Changing a nanobody against a DUF1811 family protein

The target is a DUF1811 family protein from Salibacterium salarium.

Target sequence: MKKKYSEMTEHELWEEIAYLNEKSKKAEQLGMVSEFAVYEQKRVMAEAYMLNPDDFMAGQRYSIKQEAGTFFVKYYNGIFAWGFREQSDKLEALPISLLETIRPSSI

Starting nanobody, numbered sequentially along its chain: QVQLVESGGGLVQPGRSLRLSCAASGYISSNSIMAWYRQAPGKQRELVASILDGAFAIYADSVKGRFTISRDNGKNTVYLQMNSLKPEDTAVYYCNVEDGDYWGQGTQVTVSS

A model of the two together, with the target as the first chain:
């Protein structure tokens, strides 16, 4: 069994992310859509373990990387932010590596 | 060893819904990827949806907004809720556990008038 990302050191995570980036690029170049998606899913998770959850705030709204819309965070559990997408009443989890600070509007 | 059994396939009219289930008979880590793939006649098998750590899900573009993958807490069961079905969703649907590369036997979904 592969070592869990939660048990990896920062160095091991960097090596894993580098590996996944290489595999993702190769899959994309070869048109291997399914493989690309899975490598990217793993990369997002590995990157979440490189971040500090304390840099994120419950009760805040964030932009979601790679898609339109925002995410309202109710609480954190490890590297997962639990909350709601816009116009949704379904509680779901996103890795914190997908969250971006929303730039304040000047209106 | 893990054995995977899919169920819930069938013949339905366009616009209807189906819910697929996949039960595992062995241990699967909570941080494993469980996924649904499909294969139509004459086409390569393609990813439909994949869930990591029972929480982080991704979807093929062709099914986003219509399909939802989920994993049951306390069970090694993954589901695929398929709404607004179209004829192009016709395929054999396979359950997969990425760690160890385990596959089910497949369940046929046919969407036709």
């Amino acid at each position: 069994m592969k070592k869990k990302y939660s048990e990896m050191t920062e160095h091991e995570l960097w090596e894993e992310i580098a590996y996944l980036n290489e595999k993702s690029k190769k899959a994309e170049q070869l048109g291997m859509v399914s493989e690309f998606a899975v490598y990217e899913q793993k990369r997002v998770m590995a990157e979440a373990y490189m971040l500090n959850p304390d840099d994120f705030m419950a009760g805040q709204r964030y932009s979601i990387k790679q898609e339109a819309g925002t995410f309202f965070v109710k609480y954190y559990n490890g590297i997962f932010a639990w909350g709601f997408r816009e116009q949704s009443d379904k509680l779901e989890a996103l890795p914190i590596s997908l969250l971006e600070t929303i730039r304040p509007s000047s209106i | 060893q893990v054995q995977l059994v899919e169920s819930g396939g069938g013949l339905v009219q366009p616009g209807r819904s189906l819910r697929l289930s996949c039960a595992a008979s062995g241990y699967i880590s909570s941080n494993s990827i469980m996924a649904w793939y499909r294969q139509a006649p004459g086409k390569q098998r393609e990813l439909v949806a994949s869930i990591l750590d029972g929480a982080f899900a991704i979807y093929a573009d062709s099914v986003k907004g219509r399909f939802t993958i989920s994993r049951d807490n306390g069970k090694n069961t993954v589901y695929l809720q398929m709404n607004s079905l179209k004829p192009e969703d016709t395929a054999v649907y396979y359950c997969n556990v990425e760690d160890g590369d385990y596959w089910g036997q497949g369940t046929q979904v046919t969407v036709s008038s």

All structures and outcomes here are computed rather than measured, so the effect of each change is a prediction.

1. Problem: What happens when the binder's Ile58, in CDR2, becomes its isomer leucine, I58L? Solution: Predicted affinity falls. Both side chains pack against Ala37 and Gln41 on a target helix. The binder's Asn31 even gains a hydrogen bond to the backbone of target Lys3, and its Ile33 reaches target Gln41, so the contacts do not explain the loss. Isoleucine branches closer to the backbone, and that shape may fit better here. The starting sequence remains the working design.

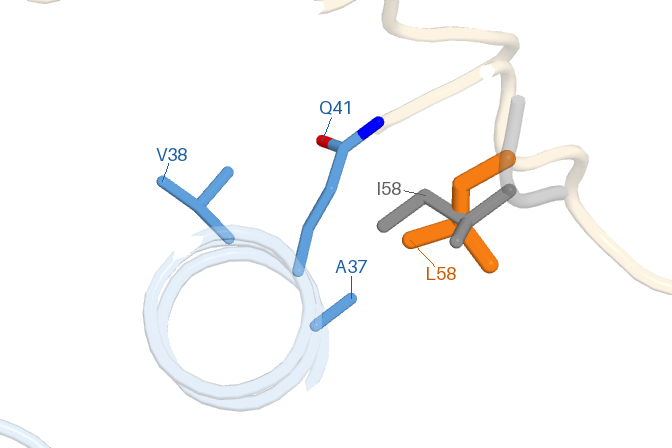
The I58L change, with the old side chain in gray, the new one in orange, and target Ala37, Val38 and Gln41 in blue. Each close-up shows one of several predicted models, with close polar atoms joined by dashes; the text follows the consensus of the predictions, so the two can differ.

2. Problem: Does the binder need the ring of Tyr27 in CDR1, or will Y27N do? Solution: Predicted binding is essentially unchanged. Tyrosine only grazes the target's Met1, and asparagine makes no lasting contact, so there seems little to lose. The working design keeps Tyr27.

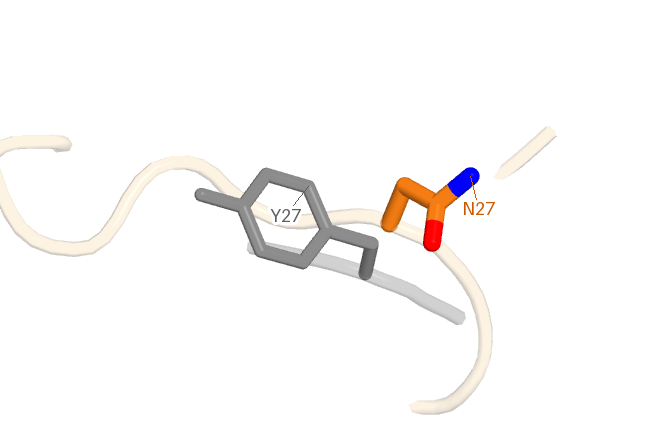
The Y27N change, with the old binder laid onto the new pose and no target residue near enough to draw.

3. Problem: How does the binder respond to D53T, which replaces an acid in CDR2 with a neutral, branched side chain? Solution: The variant scores far below the working design. Asp53 lies against Phe80 on a target strand, and with threonine the complex can no longer be modelled reliably. That contact alone hardly explains so large a loss; aspartate often stabilizes tight turns and may help shape this loop. Asp53 stays.

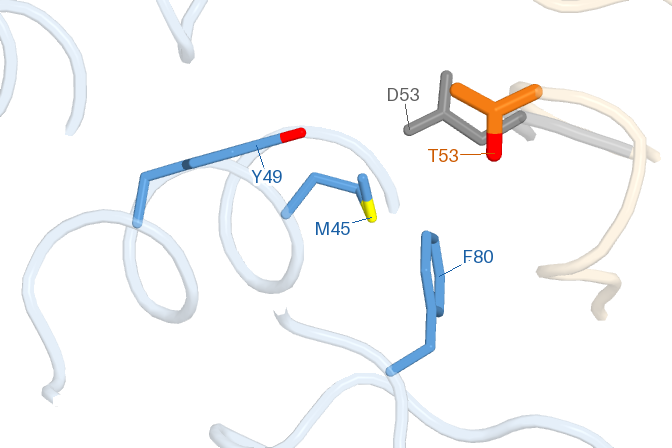
The D53T change, shown with target Met45, Tyr49 and Phe80.

4. Problem: What comes of placing an aromatic ring in the binder's CDR3 with D99F? Solution: The modelled interaction gets weaker. Asp99 has no persistent partner, whereas phenylalanine packs against target Val38 and Tyr39. Added contact is evidently no guarantee of a gain. One possible cost is the removal of negative charge near a lysine-bearing part of the target. The change is dropped.

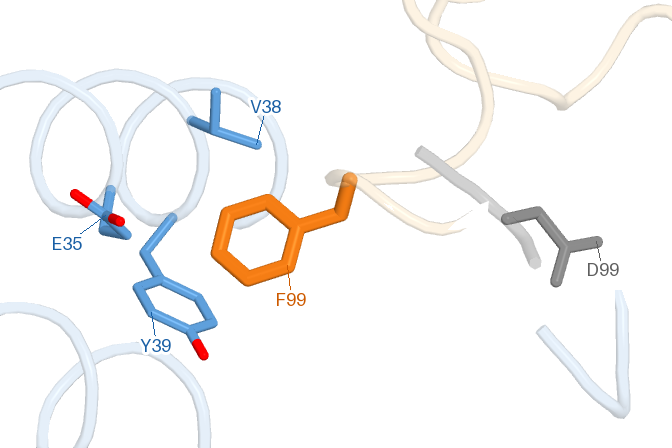
The D99F change beside target Glu35, Val38 and Tyr39, with the old binder laid onto the new pose.

5. Problem: What does a larger hydrophobic side chain do at the binder's Ala57 in CDR2, as in A57L? Solution: Predicted binding is greatly reduced. Alanine only brushes target Gln41, and the leucine variant finds no dependable binding position. Its neighbors in the binder, Phe56 and Ile58, both press on Gln41, so the extra bulk may disturb how this stretch sits. Alanine is retained.

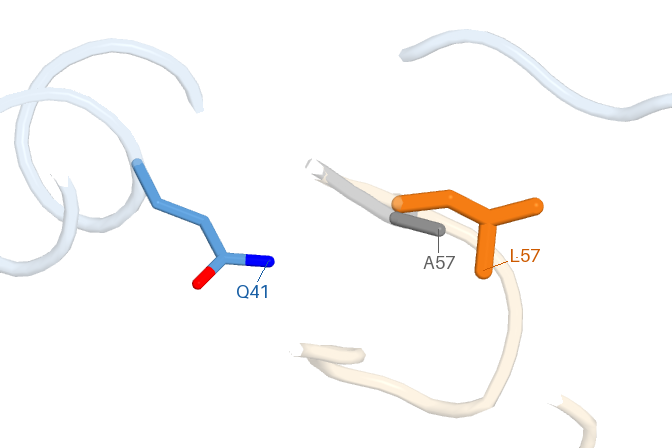
The A57L change, shown with target Gln41.

6. Problem: How does S29I fare, trading a small polar residue in the binder's CDR1 for a hydrophobic one? Solution: It scores below the working design. Neither residue holds a contact with the target, but CDR3 shifts its partners. The binder's Glu98 gives up its salt bridge to target Lys42 and packs on target Val38, while the binder's Asp99 takes over the bridge. The cost may therefore be indirect, and Ser29 stays.

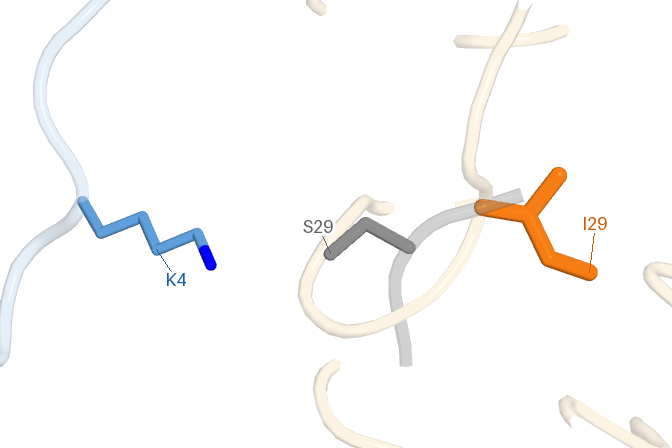
The S29I change, shown with target Lys4.

7. Problem: Back at binder position 58, what is the effect of a large aromatic residue, I58Y? Solution: Predicted affinity falls sharply. Tyrosine still touches target Ala37 but loses isoleucine's packing on Gln41, and the new contacts of the binder's Ile33 with target Val38 and Gln41 do not compensate. Together with I58L, this suggests a site that is particular about shape and suits compact isoleucine, which is kept.

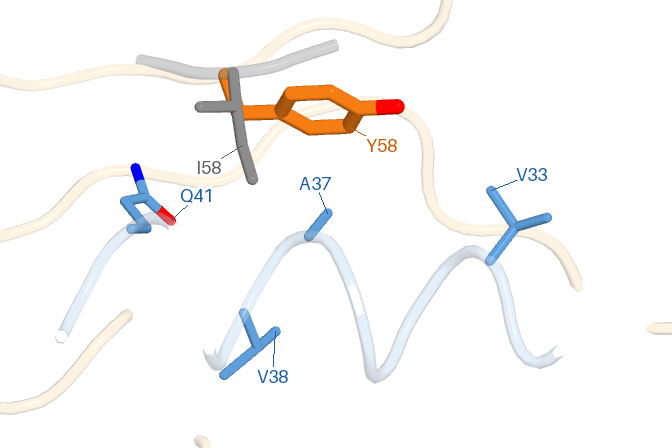
The I58Y change among target Val33, Ala37, Val38 and Gln41.

8. Problem: What follows if the binder's Phe56, in CDR2, shrinks to serine, F56S? Solution: The modelled interaction gets much weaker. Phe56 packs against target Gln41, Val44, Met45, Pro95 and Leu98, and its backbone hydrogen-bonds to Gln41. Serine is probably too small and polar to fill this largely hydrophobic patch, and the prediction yields no trustworthy arrangement of the pair. The working design keeps Phe56.

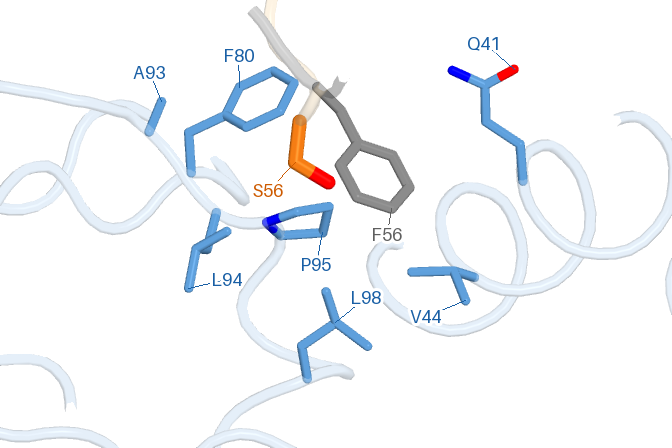
The F56S variant laid onto the earlier design's pose, with target residues including Gln41, Val44, Pro95 and Leu98.

9. Problem: Does it matter if the binder's Tyr27 loses only its hydroxyl, Y27F? Solution: The variant scores about level with the working design. The faint touch on target Met1 disappears, and nothing steady replaces it. With asparagine and phenylalanine both tolerated, this position appears to contribute little. The change is not carried forward.

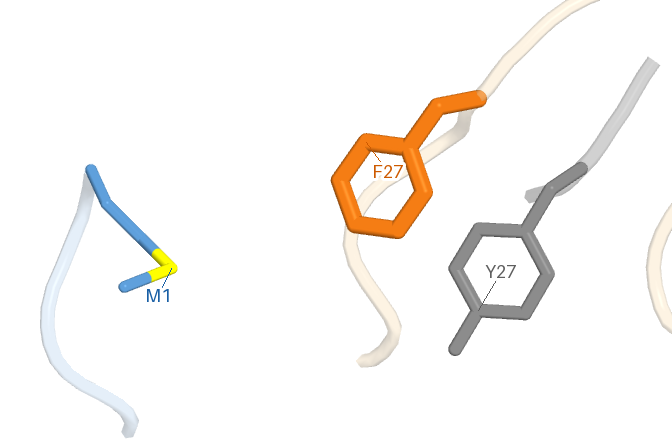
The Y27F change, shown with target Met1.

10. Problem: Can another aromatic ring stand in for the binder's Phe56, as in F56H? Solution: Predicted affinity drops steeply. The placement of the binder becomes uncertain, so no contacts can be assigned to histidine. Its ring is smaller and more polar, presumably a poor match for target Val44, Met45, Pro95 and Leu98. Aromatic character alone seems insufficient, and the change is discarded.

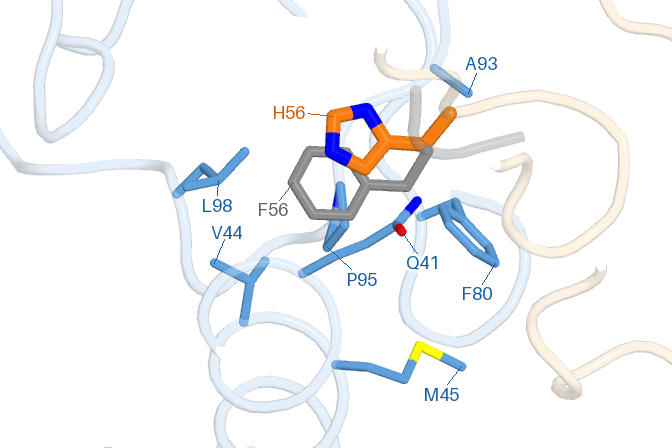
The F56H change among target residues including Gln41, Val44, Met45, Pro95 and Leu98.

11. Problem: What about a negative charge at the same binder position, F56D? Solution: This scores far below the working design. Again no reliable complex emerges. Aspartate gives up the ring's broad packing, and burying its charge against nonpolar target residues would likely mean shedding water for little return. Phe56 remains.

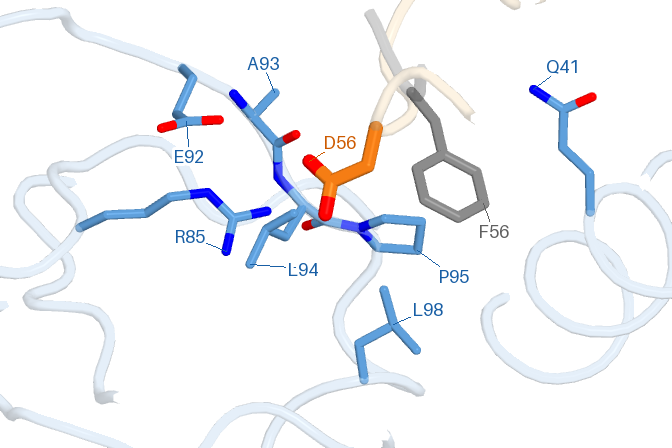
The F56D variant laid onto the earlier design's pose, with target residues including Gln41, Arg85, Glu92, Pro95 and Leu98.

12. Problem: What happens when the binder's Leu52, in CDR2, becomes aromatic, L52F? Solution: Predicted binding is improved. Leucine packs on target Gln41 and Met45; phenylalanine keeps Met45 and exchanges Gln41 for Tyr5. A broad, flat ring plausibly suits a flexible methionine and a neighboring aromatic side chain better than leucine does. L52F enters the working design.

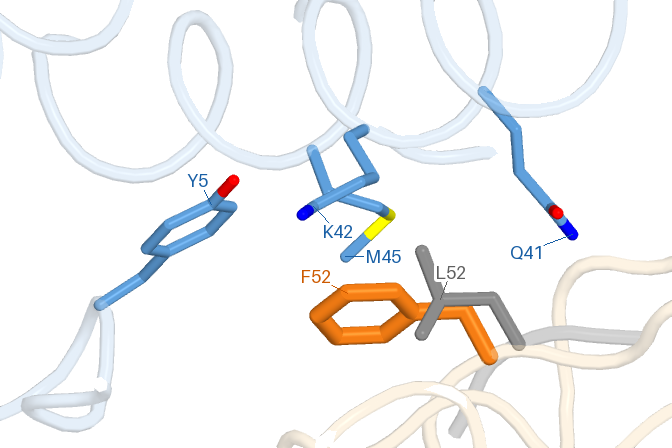
The L52F change, shown with target Tyr5, Gln41, Lys42 and Met45.

13. Problem: With Phe52 in place, how does the binder take E98L, a swap from acidic to hydrophobic in CDR3? Solution: Predicted affinity falls. In the working design, Glu98 forms salt bridges with target Lys2 and Lys42 and also packs against Lys42, whereas leucine holds on to nothing. The binder's Asp99 picks up a bridge to Lys42 and its Tyr27 settles on target Met1, but these apparently cannot replace a well-placed glutamate. Glu98 is retained.

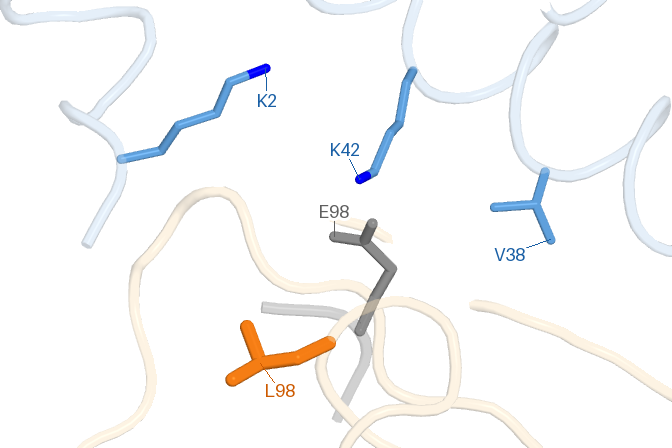
The E98L change, shown with target Lys2, Val38 and Lys42.

14. Problem: What does a ring do in place of the binder's Ile33 in CDR1, I33F? Solution: The modelled interaction gets stronger. Isoleucine packs only against target Lys42, while phenylalanine also reaches Tyr5, Gln41 and Met45. The binder's Phe52 gains a contact with target Phe80 as well. The larger ring probably fills space along the helix, where lysine and glutamine offer nonpolar stems to lie against. I33F joins L52F in the working design.

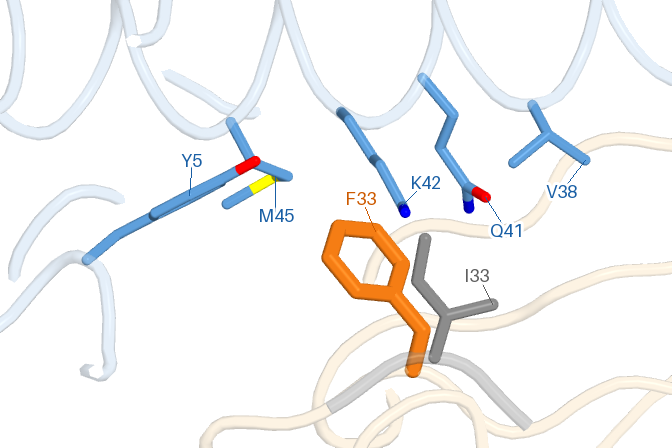
The I33F change among target Tyr5, Val38, Gln41, Lys42 and Met45.

15. Problem: How does N31E fare, putting a longer, acidic side chain in the binder's CDR1? Solution: It scores above the working design. Asn31 hydrogen-bonds to target Ser6; glutamate keeps that bond and adds packing against target Lys4, which the binder's Ser29 stops touching. Extra reach and a negative charge near the target's lysine-rich N-terminus may both help, although no salt bridge to Glu31 is modelled. N31E is carried forward with L52F and I33F.

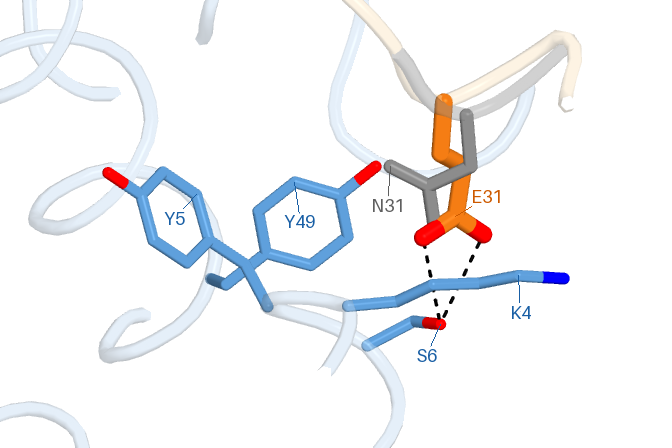
The N31E change, shown with target Lys4, Tyr5, Ser6 and Tyr49.

16. Problem: In this working design, what is the effect of a long, positively charged residue at binder position 56, F56R? Solution: Predicted binding is severely reduced. Phenylalanine's packing on target Gln41, Val44, Met45, Pro95 and Leu98 gives way to a complex too uncertain to interpret. Arginine has ample size, but like serine, histidine and aspartate it is more polar, which points to a need for a large nonpolar surface here. Phe56 stays.

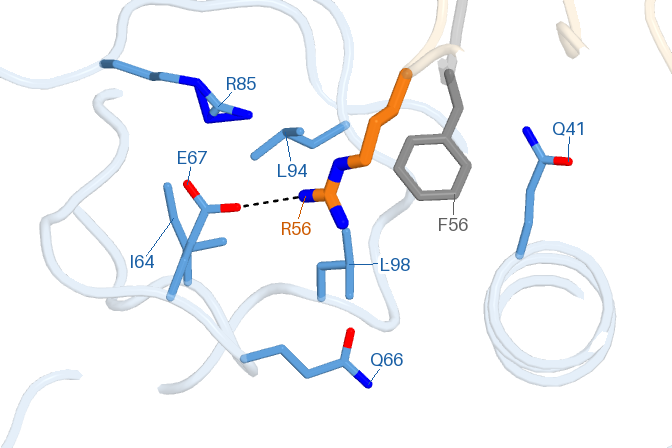
The F56R change, with target residues including Gln41, Glu67, Arg85 and Leu98.

The best design overall carries N31E, I33F and L52F. It scores far above the starting nanobody, and its interface is predicted with confidence.

Final sequence: QVQLVESGGGLVQPGRSLRLSCAASGYISSESFMAWYRQAPGKQRELVASIFDGAFAIYADSVKGRFTISRDNGKNTVYLQMNSLKPEDTAVYYCNVEDGDYWGQGTQVTVSS

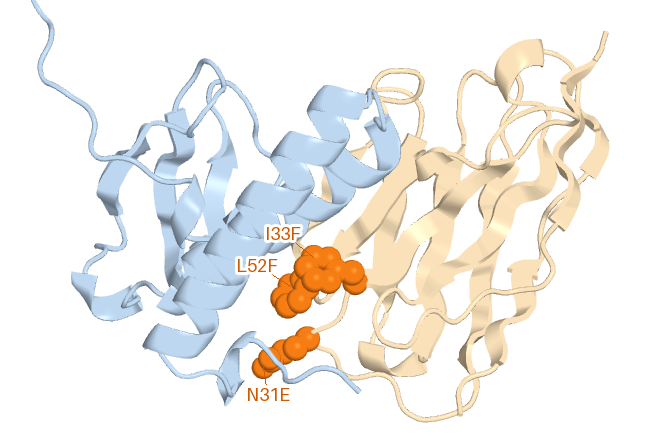
The whole final complex, with the target in pale blue, the binder in pale orange and the side chains that differ from the start as orange spheres.

What does this target want from a binder? The predictions favor close packing along the target helix bearing Gln41, Lys42 and Met45, with CDR2 carrying much of the interface. The binder's Phe56 supplies a large nonpolar ring for the patch around target Val44, Met45, Pro95 and Leu98. Further rings are favored at binder positions 33 and 52: in the final model, Phe33 lies on target Gln41, Lys42 and Met45, and Phe52 on target Met45, Tyr49 and Phe80. Nearby, the binder does best with isoleucine at 58, small alanine at 57 and aspartate at 53.

Around this core, the predictions favor acidic side chains facing the target's lysines, with the binder's Glu98 bridging to Lys42 and its Glu31 resting on Lys4 while hydrogen-bonding to Ser6. The binder's Ser50 hydrogen-bonds to target Gln41, its Leu47 backbone does so to target Ser34, and its Ala55 packs on target Phe80, though no trial tests these positions. Binder position 27 appears tolerant. The changes to avoid, as modelled, are polar or charged residues at 56, extra bulk at 57, leucine or tyrosine at 58, threonine at 53, and hydrophobic replacements at 29, 98 and 99.